Biochemist: The target is Arabidopsis thaliana WD repeat-containing protein DWA2: MQGGSSGIGYGLKYQARCISDVKADRDHTSFLTGTLSLKEENEVHLLRLSSGGSELLCEGLFSHPNEIWDLASSPFDQRIFSTVFSTGDSYGAAIWQIPEPYGQSNSSTLECVASLDAHVGKINCVLWCPSGNSDKLISMDEQNLVFWSLDSSKKSAEVLSKESAGMRHSLSGGAWNPHDVNSVAATSESSIQFWDLRTMKKNNSIERAHVRNVDYNLKREHILVSADDESGIHLWDLRKTKFPVQELPGHTHWTWAVRCNPEYEELILSVGTDSAVNLWFASASSEHKTSESPVEASRQRVNPLLNSYTDYEDSVYGLAWSSREPWIFASLSYDGRVVIESVKPFLPRR

The starting nanobody, numbered sequentially along its chain, is: QLQLVESGGGLVQAGGSLRLSCTASGRTYEMGWFRQGPGKEREFVASISGSGGSTYYADSVKGRFTISRDNAKNTLYLQMNSLKSEDTAVYYCAAEGWSYGYDSWGKGTRVTVSS

This is the structural model for those sequences.
């Protein structure tokens, strides 16, 4: 009954759309989440999974001036994170610092490290460089990418370069390639675009309408996963992008987000507006399989859906694996409910 | 592009009721109603999740207004009961389109509440 599942809930008192793993927290499994109250009462919550894994503790509660539509923790500094937020008729983005002492329950004021103000259009996302000791960021509006260098000690962000994606390629988000820090995938209404940050040019694309979200596999250097509104979930080998190497059914309504597991390369989570979180087993080796053990082959031929988590009362928008404990994930539904689950029962035998 | 068309506005006496409708030309995620009174800034009235499972209201309308949606018809509704003179405004339908946030708006429908 209580075996490998945590099933731990935490309630925000307002609507919410975003949650992020605090990758830089090496001491605890922690998450940052923010509210989307349509009044000026928004909050950022720093959540820590208790040492016994039995509850989520609020370790920080911070005011945020505006509705938070997206949030991302710095992969290198547990005190630094970005928000995308409303500014009346448009959307802005800023970088914030959690005040000392980190991890003690308080309601201190966040310090604004920088505003990302090189955009004319509505900012849709902020991506952090995933490797090196880099303080580099990408921000996107519907038409432009801006590449930034952040200096948190001087509380400044400088534009390194800025480039237009073109009027026909309304950008909506993306992911930074963890295997090539010079490469970023950007999603648009009609394609997934691959940008070279050294030249600020698109050097490849996958023609696919309404791709909502992409994520890179951390273990399989050439594998990208995409979620779209109509055709579910697709796995792409970036060396040969004409056709996907695998398709997964996704959700019974829109698939909102997809996340590759940071350690178990076959595991993918997805969330959707059907109020579900789905755990998938995706094996690219089945396309190139010439021989495999009967046990491995049998497991790969069974239904790729390992589990479906359906105890939600609203659309699920937020999704984050824990990098520290890669069998743990957090989900966030629009009603402000954060749920922690363990996928230990479904881990591949090694 | 997503198009939103409101209807159902009009003149009503205080204490009366009106039902607003908003038809979308395609699929939507979150939807809401906003309003702008004479000489005032646009303010939030009510919102509803993409599935229809959660509803949210401004304090000034809570208990009097009910938001709902019919996803098969791509239609959003606002049932307004116990109307007050301060409810007089142009009411706008808004929806989350491809981009984050409410980036699609109707042209509005006028509601006038007379005493």
């Amino acid at each position: 009954m209580q075996g490998g599942s945590s099933g731990i809930g935490y309630g925000l008192k307002y609507q919410a759309r975003c949650i992020s793993d605090v990758k830089a927290d090496r001491d605890h499994t922690s998450f940052l989440t923010g509210t989307l109250s349509l009044k000026e009462e928004n909050e950022v919550h720093l959540l820590r999974l208790s040492s016994g894994g039995s509850e989520l503790l609020c370790e920080g509660l911070f005011s945020h001036p505006n509705e938070i539509w997206d949030l991302a923790s710095s992969p290198f500094d547990q005190r630094i994170f970005s928000t995308v937020f409303s500014t009346g008729d448009s959307y802005g983005a800023a970088i914030w610092q959690i005040p000392e002492p980190y991890g003690q329950s308080n309601s201190s004021t966040l310090e604004c490290v920088a505003s990302l103000d090189a955009h004319v259009g509505k900012i849709n996302c902020v991506l952090w460089c995933p490797s090196g000791n880099s303080d580099k960021l990408i921000s996107m509006d519907e038409q432009n990418l801006v590449f930034w260098s952040l200096d948190s000690s001087k509380k400044s962000a400088e534009v390194l370069s800025k480039e237009s994606a073109g009027m026909r390629h309304s950008l909506s988000g993306g992911a930074w390639n963890p295997h090539d820090v010079n490469s970023v995938a950007a999603t648009s209404e009609s394609s997934i675009q691959f940008w070279d940050l050294r030249t600020m040019k698109k050097n490849n694309s996958i023609e696919r309408a309404h791709v909502r979200n992409v994520d890179y596999n951390l273990k399989r250097e050439h594998i990208l996963v995409s979620a779209d509104d109509e055709s579910g979930i697709h796995l792409w080998d970036l060396r040969k992008t004409k056709f996907p190497v695998q398709e997964l059914p996704g959700h019974t309504h829109w698939t909102w987000a997809v996340r590759c597991n940071p350690e178990y390369e076959e595991l993918i989570l997805s969330v959707g507006t059907d109020s579900a979180v789905n755990l998938w087993f995706a094996s690219a080796s089945s396309e190139h399989k010439t021989s495999e053990s009967p046990v491995e082959a049998s497991r790969q031929r069974v239904n790729p859906l390992l589990n479906s988590y359906t105890d939600y009362e609203d659309s699920v928008y937020g999704l984050a694996w824990s990098s520290r404990e890669p069998w743990i994930f957090a989900s966030l539904s629009y009603d402000g409910r954060v749920v922690i689950e363990s996928v230990k029962p479904f881990l591949p035998r090694r | 592009q997503l198009q939103l068309v409101e209807s159902g506005g009009g003149l009503v006496q205080a204490g009366g009721s009106l039902r607003l409708s908003c038809t979308a030309s395609g699929r939507t995620y979150e939807m809401g109603w906003f309003r702008q009174g004479p000489g005032k800034e646009r303010e939030f009235v009510a919102s509803i999740s993409g599935s229809g499972g959660s509803t949210y209201y401004a304090d000034s309308v809570k208990g009097r207004f009910t938001i709902s949606r019919d996803n098969a018809k791509n239609t959003l509704y606002l049932q307004m009961n116990s109307l007050k003179s301060e409810d007089t405004a142009v009411y706008y339908c808004a929806a989350e389109g491809w981009s984050y946030g409410y980036d699609s708006w109707g042209k509005g429908t006028r509601v006038t509440v007379s005493s």

All structures and binding outcomes here are computed predictions, not measurements.

How does the first candidate, T28W with S54H, fare?

Structural biologist: The starting binder cannot be placed reliably, so its T28 and S54 have no assignable partners. The candidate ranks about level, and neither edit stays. H54 rests against target E313, D314 and D335 while W28 grazes target W254, to no evident benefit.

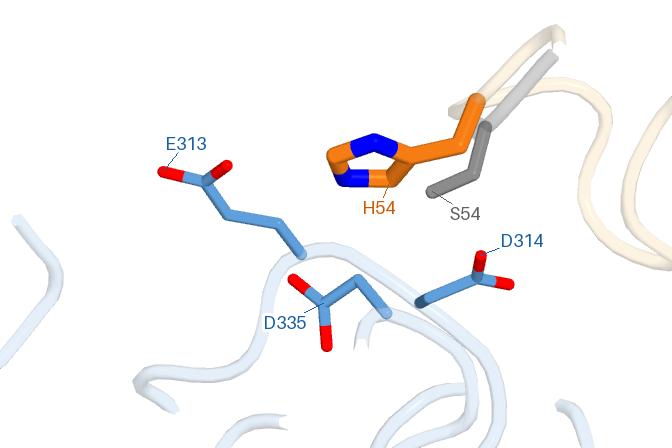
S54H near target E313, D314 and D335, with the old side chain gray, the new one orange and target residues blue. Dashes in these pictures mark polar contacts in a single prediction; a bond that most other predictions lack is treated as absent in the text.

Biochemist: What about Y100F and Y102L?

Structural biologist: Neither tyrosine has a dependable starting placement. This candidate comes out far ahead in the prediction and becomes the best design so far. F100 nestles against target W69, V84, Y91, K122 and N124, its backbone hydrogen-bonding to K122, while L102 meets target L38. Hydrophobic packing may settle the binder, though the edits' contributions cannot be separated.

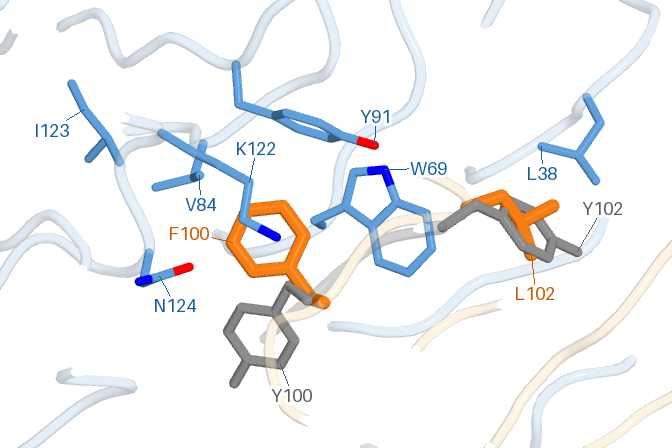
Y100F and Y102L with target L38, W69, V84, Y91 and K122.

Biochemist: And E30D, G50P and F100Y?

Structural biologist: Binder E30 forms a salt bridge with target R17 and contacts Y317 and Y334. G50 brushes target Y317, and F100 occupies the W69 patch. The candidate ranks lower. D30 keeps those partners and P50 adds target W254 and T273, but Y100 loses target V84 and Y91, and binder F44 and L102 leave target L38. That lost packing may outweigh the additions.

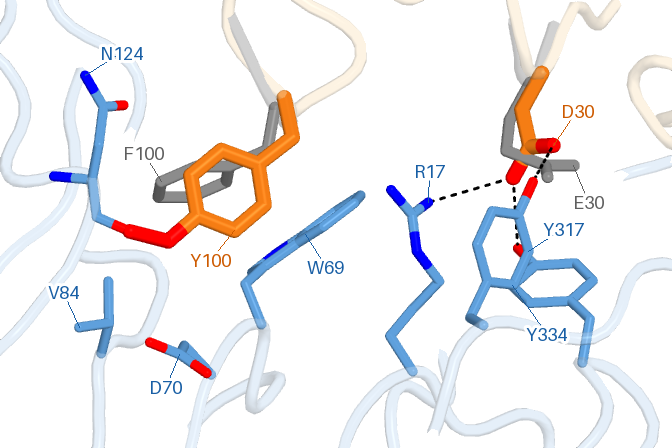
F100Y and E30D with target R17, W69, N124, Y317 and Y334.

Biochemist: Suppose G50P and F100Y come with E96Y instead?

Structural biologist: G50 and F100 start as before, and binder E96 pairs with target R17. This one falls far behind in the prediction, with no trustworthy pose to inspect. Removing the salt bridge is a plausible cause, but that edit is not isolated.

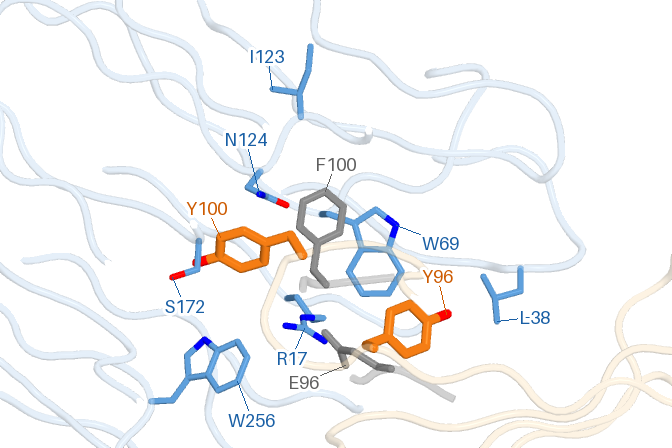
F100Y and E96Y with target R17, W69, N124 and W256.

Biochemist: How about S54T with F100Y?

Structural biologist: Binder S54 hydrogen-bonds to target D314, and F100 lies in its hydrophobic patch. The pair ranks lower. T54 keeps that bond, but Y100 again loses target V84 and Y91, and binder R27 loses its salt bridge to target E230. Either loss could matter.

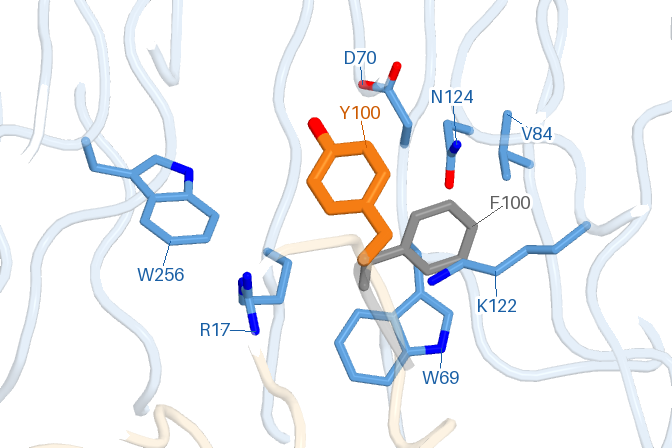
F100Y with target W69, D70, K122 and N124.

Biochemist: And G50P, S54T and F100Y together?

Structural biologist: The old residues touch target Y317 faintly, D314 and the W69 patch, respectively. This combination ranks far higher, and all three edits carry forward. P50 lies against target W254 and T273, and T54 hydrogen-bonds to the backbone of target E313. Y100 retains target W69, V84 and K122 and bonds to the I123 backbone. Only proline distinguishes this from the previous candidate, so it helps in this setting, perhaps by shaping the loop and fitting against the tryptophan.

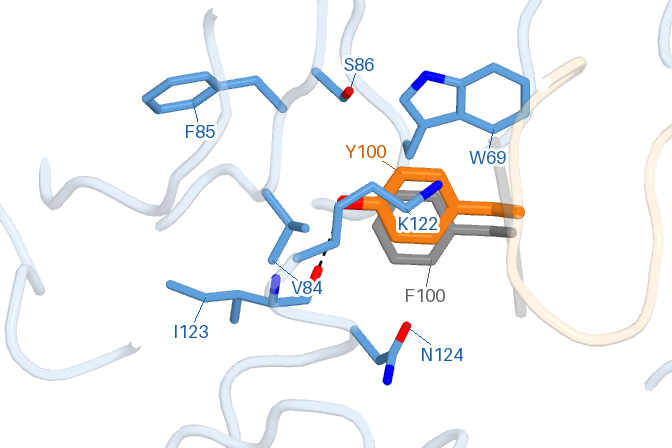
F100Y with target W69, V84, K122, I123 and N124.

Biochemist: What do G32A, T54S and S104Y do?

Structural biologist: Binder T54 contacts target E313 and D314, while G32 and S104 have no stable partners there. The candidate probably ranks lower. S54 preserves threonine's contacts, and A32 and Y104 engage nothing steadily. Binder R27 and Y29 stop packing against target D229, suggesting an indirect effect.

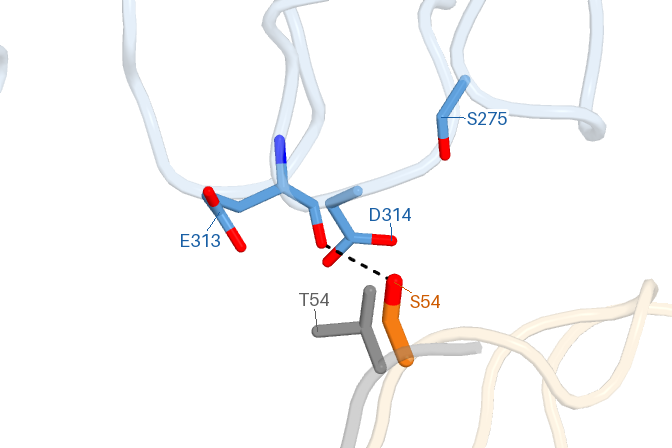
T54S with target S275, E313 and D314.

Biochemist: And T54S with A95R?

Structural biologist: T54 starts with those same partners, and binder A95 has no persistent target contact. The prediction puts this far behind. S54 adds a hydrogen bond to target D314 and R95 finds no steady partner, so the contacts don't explain the drop. Bulky arginine might disturb the nanobody itself.

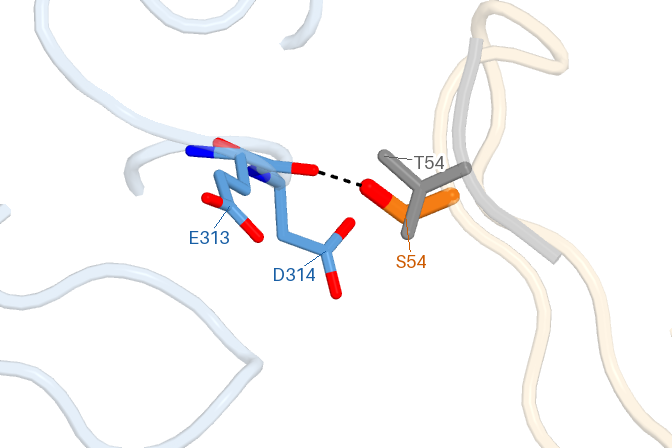
T54S beside target E313 and D314.

Biochemist: What happens with S47R, S49N and S104Y?

Structural biologist: Of these binder serines, only S49 reaches the target, skimming D314 and S315. The candidate comes out ahead and is now the best design so far. R47 forms a salt bridge with target D314 and leans on Y334, while N49 hydrogen-bonds to target S315 and the T273 backbone. Y104 remains unengaged, so the longer polar side chains at 47 and 49 likely supply the gain.

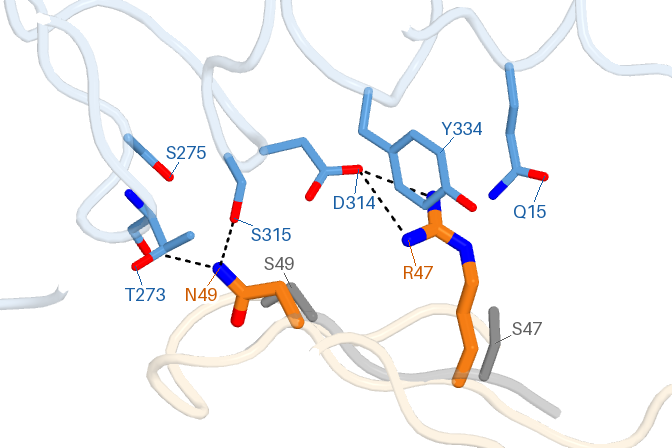
S49N and S47R with target T273, D314, S315 and Y334.

Biochemist: What about T54S alone?

Structural biologist: T54 still bonds to the target's E313 backbone and rests on D314. The ranking is essentially unchanged, and threonine stays. Serine makes both contacts, so the methyl group seems dispensable. That points toward the accompanying edits in the earlier T54S candidates.

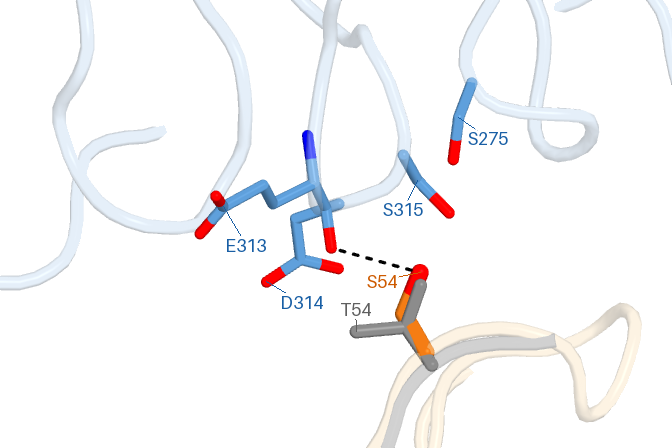
T54S among target S275, E313, D314 and S315.

Biochemist: And N49Y with Y56R?

Structural biologist: Binder N49 links target T273 and S315, and Y56 hydrogen-bonds to target D314. This pair ranks far lower. Y49 switches to target D314, while R56 forms salt bridges with D314 and D335. Those additions apparently cannot replace asparagine's bonds, or they may crowd an aspartate already paired with binder R47.

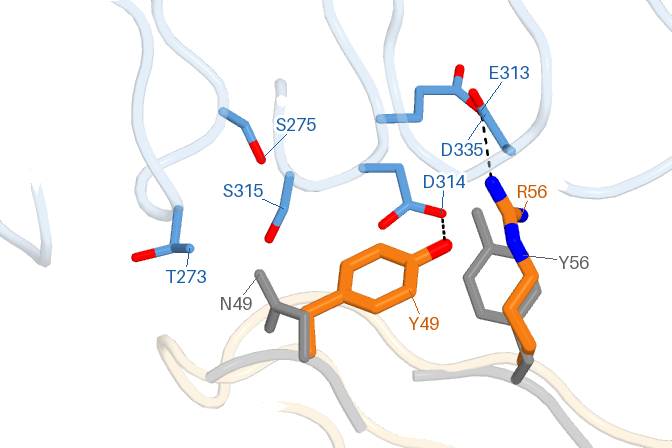
N49Y and Y56R with target T273, D314, S315 and D335.

Biochemist: What if R47S, N49S and T54S restore the serines?

Structural biologist: R47 holds target D314 and Y334, N49 holds T273 and S315, and T54 holds E313 and D314. The reversion comes out behind. S54 keeps its partners, but S47 disengages and S49 makes only glancing contact. Since binder Y104 remains and T54S alone changes little, this supports the value of R47 and N49 as a pair.

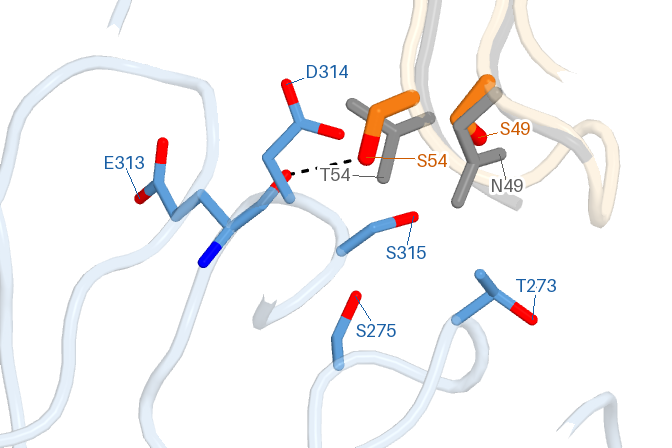
T54S and N49S with target T273, E313, D314 and S315.

Biochemist: How do R47S, T54S and S99N fare?

Structural biologist: R47 and T54 start as just described, and binder S99 hydrogen-bonds to target N124. The result ranks lower. N99 adds bonds to target E142 and S170, and S54 keeps its contacts, but the salt bridge from position 47 disappears. Binder Y100 also loses packing against target V84 and K122. These losses probably outweigh the new bonds.

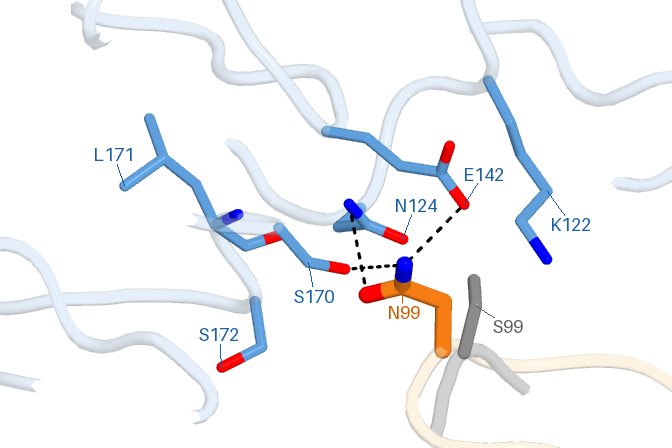
S99N with target N124, E142 and S170.

Biochemist: And Y56E with G101N?

Structural biologist: Binder Y56 sits against target D314, and G101 just reaches target W69. The candidate lands far behind in the prediction. The pose shifts, with E56 bonding to target Q15 and S37, and N101 contacting target W69 and Y91. Binder E30 loses its bond to target Y317. Repulsion between the new glutamate and target D314, or the loss of glycine's flexibility, could drive the move.

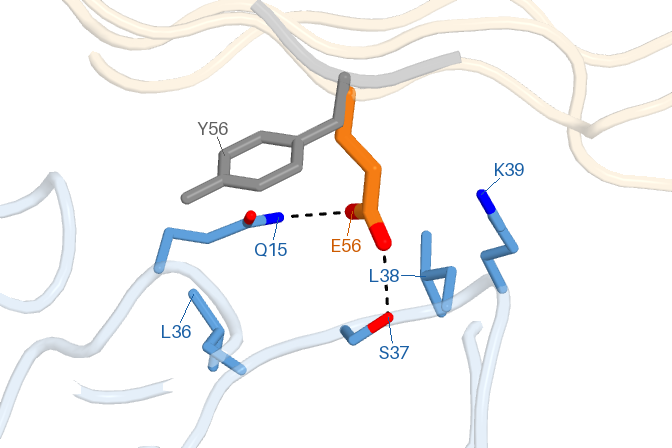
Y56E near target Q15 and S37, with the old binder laid onto the new pose.

Biochemist: Which design is best overall?

Structural biologist: The one carrying S47R, S49N, G50P, S54T, Y102L and S104Y, which ranks far higher than the start and has a confidently predicted interface: QLQLVESGGGLVQAGGSLRLSCTASGRTYEMGWFRQGPGKEREFVARINPSGGTTYYADSVKGRFTISRDNAKNTLYLQMNSLKSEDTAVYYCAAEGWSYGLDYWGKGTRVTVSS

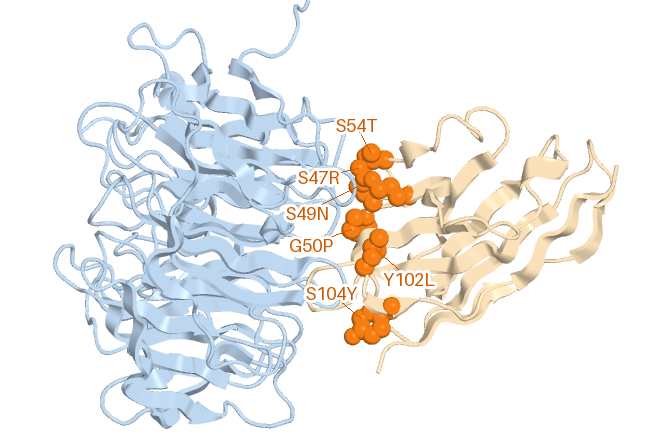
The final complex, with the target pale blue, the binder pale orange and side chains that differ from the start as orange spheres.

Biochemist: So what does this target want from a binder?

Structural biologist: The predictions favor rings that pack against its surface. Binder Y100 meets target W69 and V84, binder P50 and Y29 meet target W254, and binder W98 lies among target S170, H210 and R212. They also favor complementary charges: binder R47 with target D314, R27 with target D229 and E230, E96 with target R17, and D103 with target K122. Several of these residues are never edited, so their importance is inferred from the modelled contacts.

For hydrogen bonds, the preference is for asparagine at binder position 49, threonine or serine at 54, and tyrosine at 56. The predictions disfavor combinations that remove R47 or E96, put arginine at 95 or tyrosine at 49, or place a charge at 56. Extra bonds seem to offer little when they cost existing packing or move the pose.